# Substitutions in an antibody Fv against a PepSY domain-containing protein

The target, a PepSY domain-containing protein from Hyphomicrobiales (residues unprefixed): MASPTCTKEPQEKWLSEETMKQQIAEMGFKNIKVFKKTTSGCYEIYGYNKDGKKAEVYFNPVTGEIVENNVD

The starting Fv (heavy and light chains prefixed H: and L:, each numbered sequentially): VH: EVQLVESGGGLVQPGGSLRLSCAASEFTYSDYAMSWVRQAPGKGLEWVSVIQLDVQIYYADSVKGRFTISRDSSKNTLYLQMNSLRAEDTAVYYCARPGGSDDFEYWGQGTLVTVSS VL: DIQMTQPPSPLFASVGDRVTITCRASQSIYEFLAWYQQKPGKAPKLLIYKADDLESGVPSRFSGSGSETEFTLTISSLQPDDFATYYCQQTKDLLFTFGQGTKVEIK

A model of the two together, with the target as the first chain:
Amino acid sequence: MASPTCTKEPQEKWLSEETMKQQIAEMGFKNIKVFKKTTSGCYEIYGYNKDGKKAEVYFNPVTGEIVENNVD
Amino acid sequence: EVQLVESGGGLVQPGGSLRLSCAASEFTYSDYAMSWVRQAPGKGLEWVSVIQLDVQIYYADSVKGRFTISRDSSKNTLYLQMNSLRAEDTAVYYCARPGGSDDFEYWGQGTLVTVSS
Amino acid sequence: DIQMTQPPSPLFASVGDRVTITCRASQSIYEFLAWYQQKPGKAPKLLIYKADDLESGVPSRFSGSGSETEFTLTISSLQPDDFATYYCQQTKDLLFTFGQGTKVEIK
């Protein structure tokens, strides 16, 4: 299955990258190797969750909510 | 199977305009990003533009201000409006659909644009 | 912009050879790299995505490796159908960029 679609809202409504990174850190994600925008309307990270497990996580950039969380 | 078919290429004079179309089958454009990629004769691939879900649009610096990517949801068709054309815009133009890792999974067969006096 | 470099070109090889094509990024792109095959008069065809994941329908003799800035496409035993030009592309930044291409030619 292709990556999730997170939002169809225009970029003006997206949380700034700075704000999104702050929220990601507050959720307990650590050692973030990748932070990128996707063509499917997401913020995507690759790093480690609060339990120390590798995670690939997609966020709705408008709400900041997790859309998909793939943990090793 | 997913198919992308470009059309609208041809011969145009420098300073002219041309609109390319890309018709899609087996998917709805509103659910996917779409991109244009070009290849000058005998040269490599050059990314031109991407439209993300109708609301986020990015352009290569070489075409900013001259090219406009858009789509018509009622016709399930992607467009590239090319204005102020230059000789260096001569290329085969492909439309492509990014996949789940933003790689270009599906490509059309291309349409040739020749900008010449 | 993230620049992608592919030396050398052309690469001469014979059927049965193990062929290695390299690609270098000007900054870290982690694993966000794709490889494409293109034959004259045809559209590019996706071979590898995310540096080492094989696209469906691509023969298993193709493989990818690398991360960060250094990447390799390997053809384990070159077949006649594999004489083509190969492009790498970074997919980390939505201002996409391609390498210049590496043409594999018959020796």

All structures are predicted, and every effect on binding is a computed judgment of the interface, not a measurement.

## Valine in place of H:Leu53, phenylalanine in place of H:Gly100

In the starting design, which is the first reference, H:Leu53 in CDR-H2 rests against target Lys8. The backbone of H:Gly100 in CDR-H3 hydrogen-bonds to Ser3.

With both replaced, predicted binding is essentially unchanged, and the reference stays. The valine touches Thr5, Lys8 and Ser40 and forms a backbone hydrogen bond with Thr39. The phenylalanine lies across Pro4, Thr5, Cys6, Ser40, Cys42, Tyr58 and Glu68. Contacts lost elsewhere, including those to Pro10 and Gln11, may offset these gains.

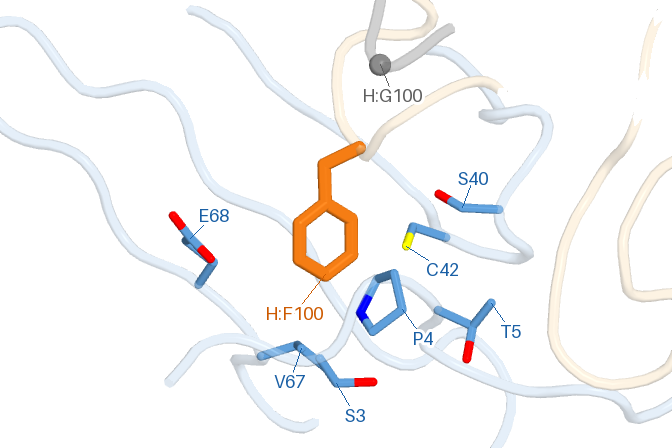
Phenylalanine (orange) in place of H:Gly100 (gray) is shown with target Ser3, Pro4, Cys42 and Glu68 (blue). Here and below, any dashes link polar atoms that lie close in one sampled model; only those that persist from model to model count as bonds in the text.

## Methionine in place of H:Leu53, serine of H:Gln56, glutamate of H:Asp102, arginine of L:Leu94

H:Leu53 touches Lys8, H:Gln56 touches Gln11, and L:Leu94 lies against Lys37 and Thr38. H:Asp102 forms a salt bridge with Lys36 and hydrogen bonds with Thr39.

Predicted binding is greatly reduced, and the mutant cannot be placed reliably on the target. An arginine near Lys37 might be repelled, but no single cause can be assigned.

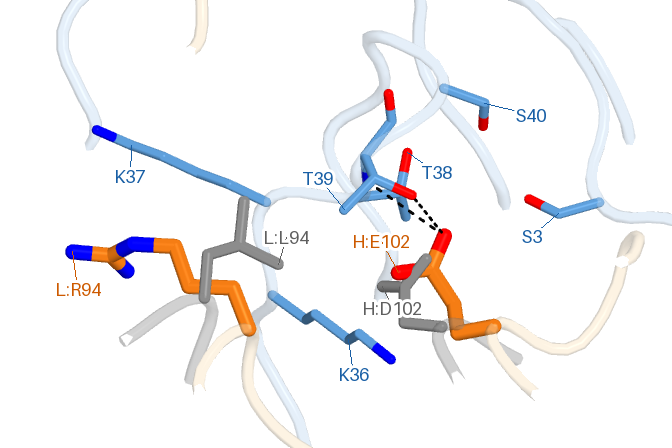
Glutamate in place of H:Asp102 and arginine in place of L:Leu94 appear with target Lys36 through Ser40.

## Glutamate in place of H:Asp102, phenylalanine in place of L:Lys92

H:Asp102 holds Lys36 and Thr39, whereas L:Lys92 in CDR-L3 only grazes Phe35 and Lys36.

This pair reduces predicted binding. The glutamate keeps the aspartate's bonds, and the phenylalanine leans on Lys36. The cost may lie elsewhere, since H:Asp31 loses its salt bridge with Lys8 and L:Tyr30 leaves Tyr46.

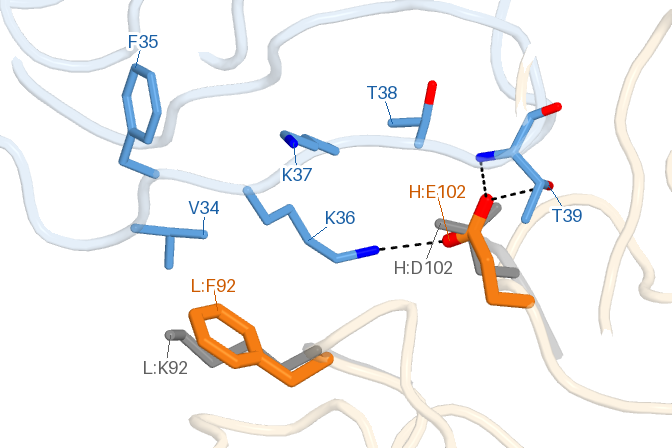
Glutamate in place of H:Asp102 and phenylalanine in place of L:Lys92 appear with target Val34 through Thr39.

## Asparagine in place of H:Asp31, phenylalanine in place of H:Gln52

H:Asp31 in CDR-H1 pairs with Lys8, while H:Gln52 touches Thr39 and hydrogen-bonds to the Thr38 backbone.

The mutant has reduced predicted binding. The neutral asparagine finds no stable partner, and the phenylalanine meets Thr5, Thr39 and Ser40. The added packing probably fails to repay the lost salt bridge and hydrogen bond.

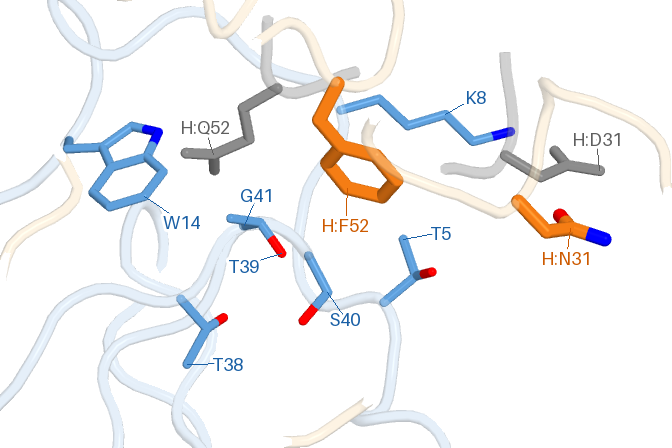
Asparagine in place of H:Asp31 and phenylalanine in place of H:Gln52 appear with target Lys8, Thr38 and Thr39.

## Alanine in place of H:Gln52, phenylalanine in place of H:Gly100

Both original residues make hydrogen bonds, H:Gln52 to the Thr38 backbone and H:Gly100 to Ser3.

Predicted binding is improved, and this mutant becomes the reference. The alanine still touches Thr39, and the phenylalanine rests on Ala2 and Ser3. H:Gln56 takes over the bond to Thr38, and H:Val55 reaches Lys8. A smaller residue at H:52 may let CDR-H2 settle closer, although the two contributions cannot be separated.

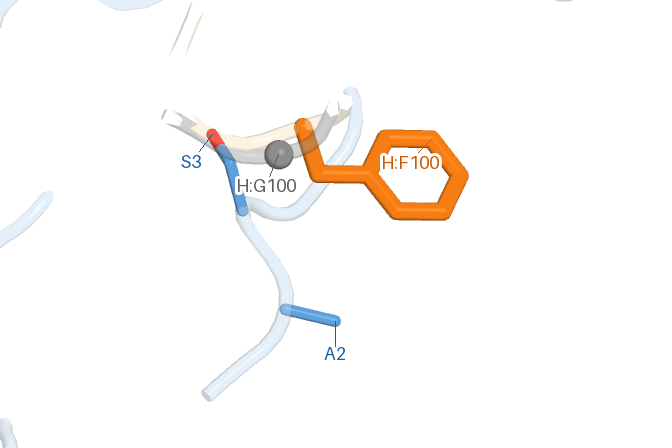
Phenylalanine in place of H:Gly100 is shown with target Ala2 and Ser3.

## Isoleucine in place of H:Val55, valine in place of L:Leu94

H:Val55 lies along Lys8, Glu9 and Pro10, with its backbone bonded to Gln11. L:Leu94 touches Lys37 and Thr39.

Predicted binding is sharply reduced, and no dependable binding geometry emerges. Both substitutions preserve hydrophobicity, so side-chain shape may matter at one or both sites.

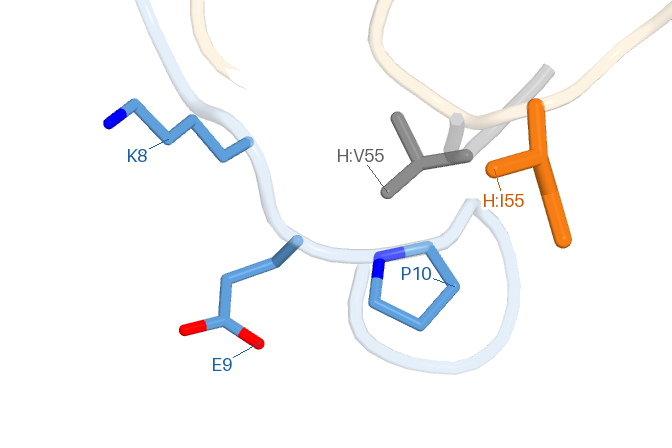
Isoleucine in place of H:Val55 is shown with target Lys8, Glu9 and Pro10.

## Arginine in place of H:Ser30, proline of H:Ile57, tyrosine of H:Ser101, glycine of L:Thr91

The backbones of H:Ser30 and L:Thr91 hydrogen-bond to Lys8 and Lys36, respectively. H:Ile57 and H:Ser101 have no lasting target contact.

Together the substitutions greatly reduce predicted binding and leave the Fv's position uncertain. Proline restricts a backbone and glycine loosens it, so altered loop shapes are one possible cause.

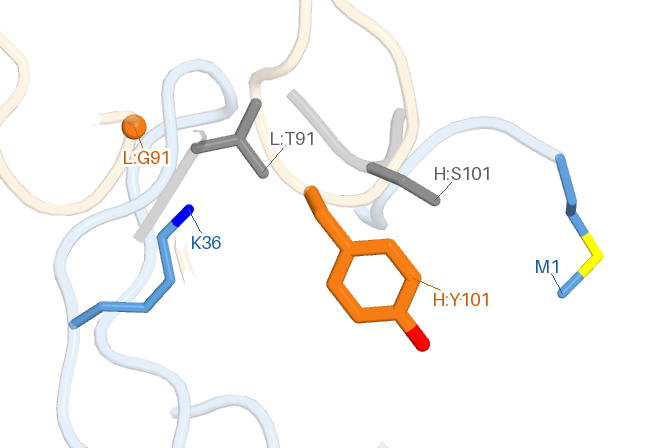
Glycine in place of L:Thr91 and tyrosine in place of H:Ser101 appear with target Met1 and Lys36.

## Phenylalanine in place of L:Lys92

L:Lys92, replaced here on its own, brushes Phe35, Lys36 and Lys37.

Predicted binding is reduced. The ring contacts Lys36, but L:Thr91 loses its backbone bond to that lysine, and L:Tyr30 trades its Tyr46 contact for a bond to the Lys33 backbone. The bulky ring may unsettle its neighbors.

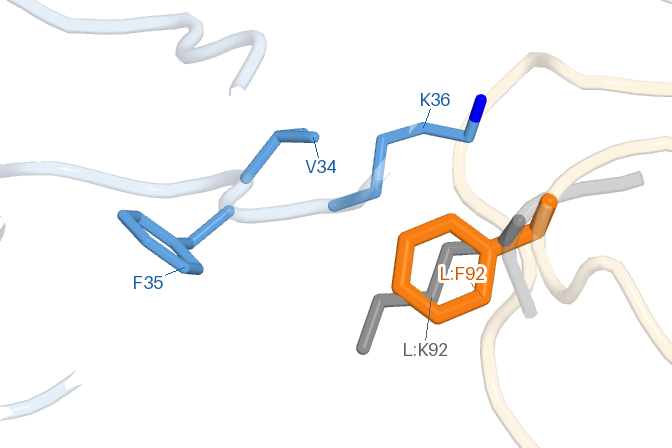
Phenylalanine in place of L:Lys92 is shown with target Val34, Phe35 and Lys36.

## Glutamate in place of H:Asp102

This substitution lengthens by one methylene the acid that pairs with Lys36 and bonds to the side chain and backbone of Thr39.

It improves predicted binding and is carried into the reference. The glutamate makes the same bonds, while H:Ser30 and H:Asp31 release Lys8 and L:Phe32 leaves Glu44. These contacts do not explain the gain.

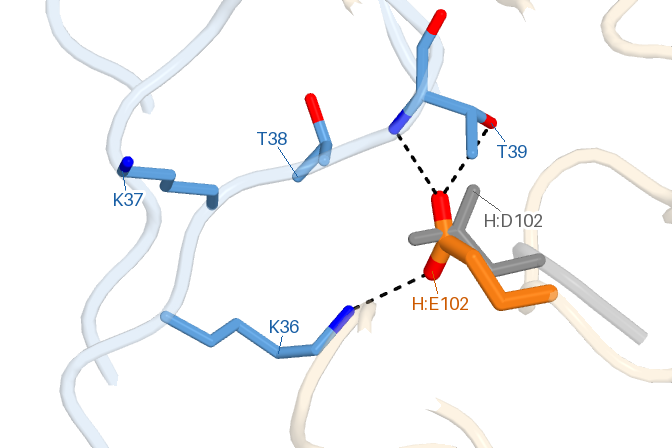
Glutamate in place of H:Asp102 is shown with target Lys36 through Thr39.

## Serine in place of H:Thr28 and H:Gln56, lysine of L:Phe32, leucine of L:Lys92

H:Gln56 touches Gln11 and Trp14 and bonds to the Thr38 backbone. L:Phe32 in CDR-L1 covers Val34, Lys36 and Tyr46. L:Lys92 makes only marginal contact, and H:Thr28 makes none that persists.

The result is reduced predicted binding, with a shifted pose. H:Ser56 bonds to Gln11, and the leucine meets Val34 and Lys36. The new lysine pairs with Glu44 and Glu56 but sits near Lys36, where repulsion may erode the benefit.

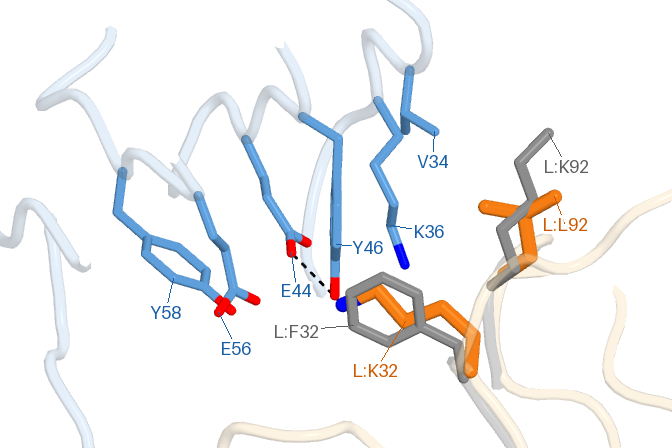
Lysine in place of L:Phe32 and leucine in place of L:Lys92 appear with target Lys36, Glu44 and Glu56, the old binder overlaid on the new pose.

## Aspartate in place of H:Gln56 and H:Glu102, tyrosine of H:Phe100, leucine of L:Lys92

H:Gln56 spans Gln11, Trp14 and Thr38, and H:Glu102 holds Lys36 and Thr39. H:Phe100 skims Ala2 and Ser3, as L:Lys92 does Phe35 through Lys37.

Predicted binding is strongly reduced. The tyrosine engages Met1 through Ser3, the leucine touches Lys36, and H:Asp102 keeps the glutamate's bonds, but H:Asp56 reaches only Gln11. Losing the glutamine's reach and undoing the favorable glutamate probably both contribute.

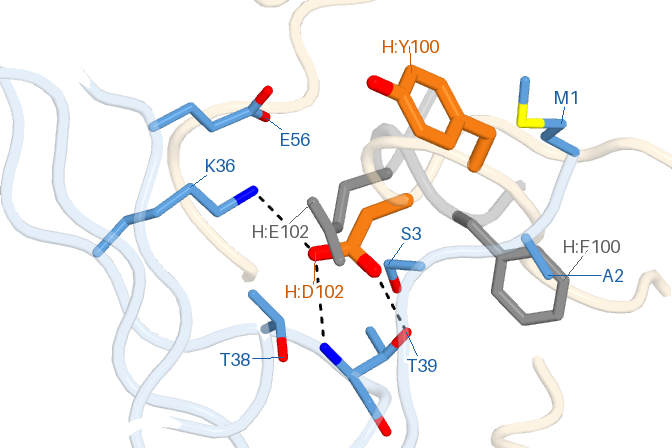
Aspartate in place of H:Glu102 and tyrosine in place of H:Phe100 appear with target Met1, Ser3, Lys36 and Thr39.

## Valine in place of H:Leu53

In the reference, H:Leu53 sits against Lys8 and Ser40.

Shortening it leaves predicted binding about the same, and the valine is not retained. The pose shifts, with the valine touching Thr5 and Ser40 and bonding backbone to backbone with Thr39. H:Asp31 regains Lys8, but contacts lost by H:Val55 and H:Gln56 may cancel the gains.

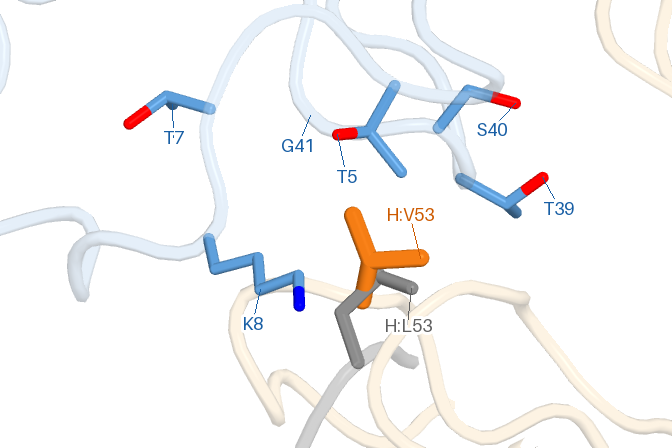
Valine in place of H:Leu53 is shown with target Thr5, Lys8, Thr39 and Ser40.

## Lysine in place of L:Phe32, phenylalanine in place of L:Lys92

This mutant swaps the ring that covers Val34, Lys36 and Tyr46 with the lysine that grazes Phe35 through Lys37.

Predicted binding is reduced. L:Lys32 forms a salt bridge with Glu44 and a hydrogen bond with Tyr46, while L:Phe92 hardly engages the target. Polar bonds seem a poor substitute for aromatic packing at L:32, although L:Phe92 was also unfavorable alone.

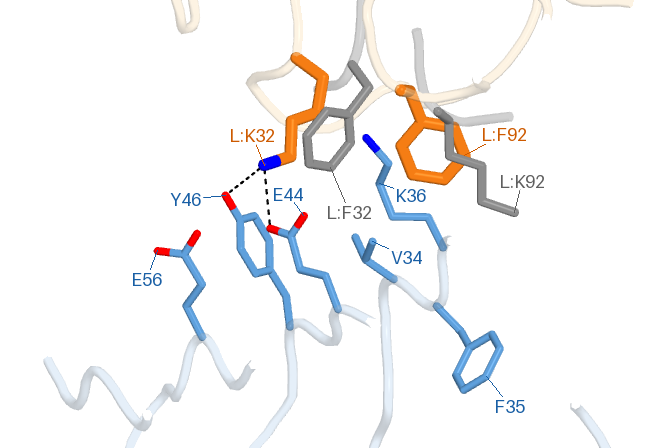
Lysine in place of L:Phe32 and phenylalanine in place of L:Lys92 appear with target Val34, Lys36, Glu44 and Tyr46.

## Serine in place of H:Gln56

The glutamine that contacts Gln11, Trp14 and the Thr38 backbone is now replaced alone.

A large reduction in predicted binding follows. The serine engages only Gln11, H:Val55 leaves Lys8 and Glu9, and L:Leu94 leaves Thr38. Despite new contacts from H:Leu53 and H:Asp54, this reference appears to depend on the longer side chain.

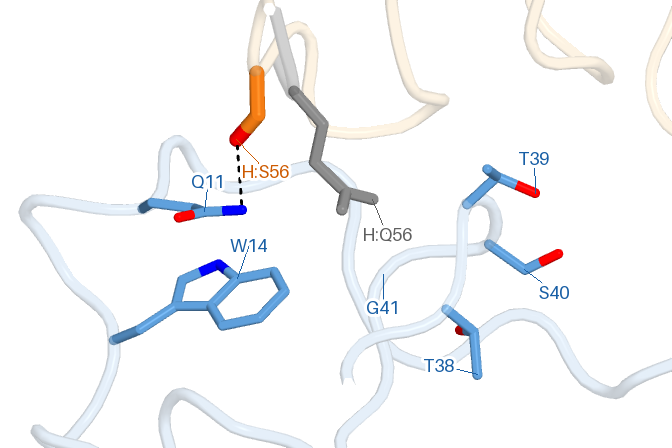
Serine in place of H:Gln56 is shown with target Gln11, Trp14 and Thr38.

## Valine in place of H:Leu53, serine of H:Gln56, tyrosine of H:Ser101, tryptophan of L:Phe96

H:Leu53 touches Lys8 and Ser40, and H:Gln56 touches Gln11, Trp14 and Thr38. Neither H:Ser101 nor L:Phe96 contacts the target consistently.

Predicted binding is improved, and all four substitutions enter the reference. In a shifted pose, the tyrosine lies against Tyr58 and hydrogen-bonds to Glu68, while the tryptophan reaches Thr39. The valine bonds to the Thr39 backbone and the serine to Gln11. H:Phe100 now occupies the patch around Pro4, Cys6, Cys42 and Tyr58.

Alone, the valine was neutral and the serine strongly unfavorable. One or both new aromatics therefore probably support an arrangement that no longer needs the glutamine.

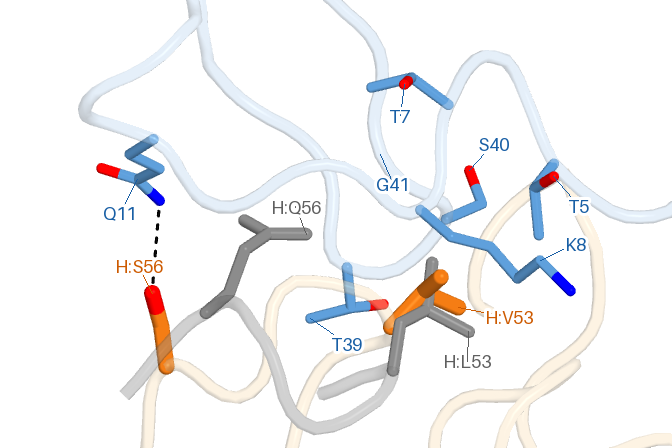
Valine in place of H:Leu53 and serine in place of H:Gln56 appear with target Thr5, Lys8, Gln11 and Thr39.

## Aspartate in place of H:Gly99, tyrosine in place of L:Phe32

H:Gly99 lightly touches Ser40, and L:Phe32 rests on Val34, Glu44 and Tyr46.

Predicted binding is effectively unchanged, so the reference stands. The aspartate has no stable partner, while the tyrosine keeps the ring's contacts and adds a hydrogen bond to Glu44. That bond may do little more than replace one to water.

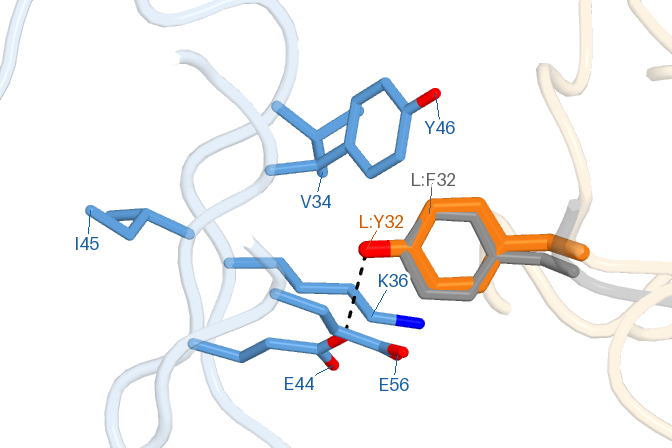
Tyrosine in place of L:Phe32 is shown with target Val34, Glu44 and Tyr46.

## Tyrosine in place of H:Asp31, alanine in place of H:Val50

H:Asp31 forms a salt bridge with Lys8, and H:Val50 sits against Thr39.

Replacing both greatly reduces predicted binding. The tyrosine touches Lys8 without balancing its charge, the alanine falls short of Thr39, and L:Glu31 loses its salt bridge with Lys54. Any of these losses could contribute.

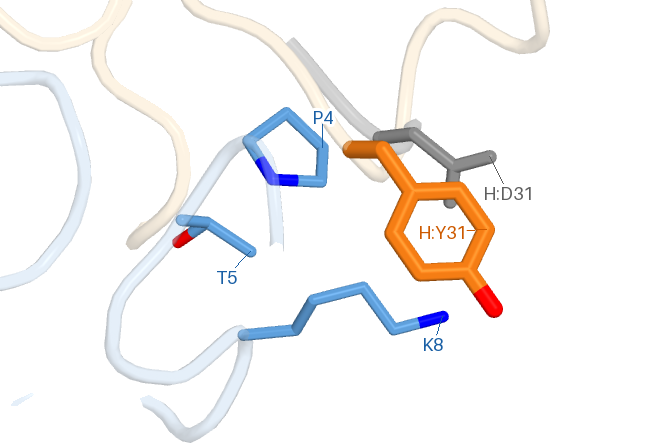
Tyrosine in place of H:Asp31 is shown with target Pro4, Thr5 and Lys8.

## Tryptophan in place of H:Phe100, leucine in place of H:Tyr101, L:Tyr30 and L:Phe32

H:Phe100 covers the patch around Cys6 and Cys42, and H:Tyr101 engages Tyr58 and Glu68. Both light-chain rings touch Val34 and Tyr46.

Predicted binding is reduced. The tryptophan and L:Leu30 largely preserve the earlier contacts, but H:Leu101 loses the Glu68 bond and, like L:Leu32, scarcely reaches the target. These two sites probably benefit from a ring's length and flat face.

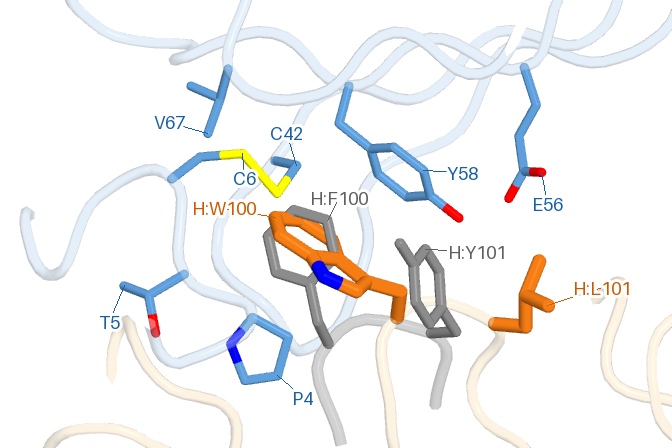
Tryptophan in place of H:Phe100 and leucine in place of H:Tyr101 appear with target Pro4, Cys6, Cys42 and Tyr58.

## The final design and what the predictions favor

The best design carries H:Ala52, H:Val53, H:Ser56, H:Phe100, H:Tyr101, H:Glu102 and L:Trp96. Its interface is modelled with confidence, and its predicted binding is greatly improved over the start.

Final sequence: VH: EVQLVESGGGLVQPGGSLRLSCAASEFTYSDYAMSWVRQAPGKGLEWVSVIAVDVSIYYADSVKGRFTISRDSSKNTLYLQMNSLRAEDTAVYYCARPGFYEDFEYWGQGTLVTVSS VL: DIQMTQPPSPLFASVGDRVTITCRASQSIYEFLAWYQQKPGKAPKLLIYKADDLESGVPSRFSGSGSETEFTLTISSLQPDDFATYYCQQTKDLLWTFGQGTKVEIK

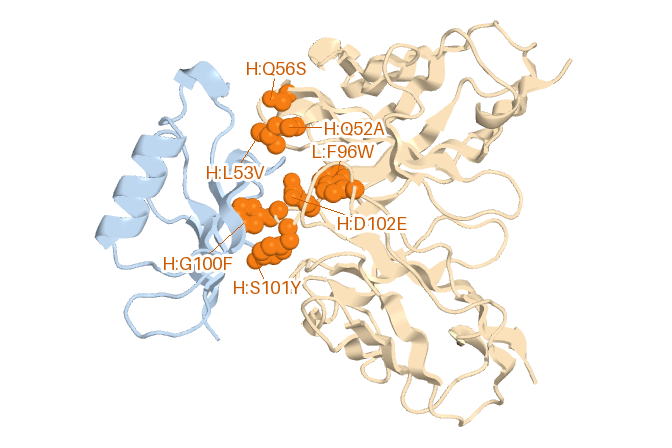
The final complex shows the target in pale blue, the binder in pale orange and the substituted side chains as orange spheres.

The predictions favor a binder centered on target Lys36 and Thr39. An acid at H:102, preferably glutamate, bonds to both, and the CDR-L3 backbone adds hydrogen bonds to Lys36. Thr39 is surrounded by L:Trp96 and the small nonpolar H:Ala33, H:Val50 and H:Ala52, and pairs with the backbone of H:Val53.

Aromatic rings are favored on two further surfaces. H:Phe100 and H:Tyr101 cover Pro4, Cys6, Cys42, Tyr58 and Glu68, while phenylalanine or tyrosine at L:32 covers Val34 and Tyr46. Acids at H:31 and L:31 complement Lys8 and Lys54, and the polar H:Asp54 and H:Ser56 bond to Gln11.

The predictions disfavor phenylalanine at L:92, and serine at H:56 without its accompanying substitutions. On the weaker evidence of combined mutants, they also disfavor removing the charge at H:31 or the rings at L:32 and H:101. Added contacts alone do not ensure improved predicted binding, and a substitution's value can change with its neighbors and the pose.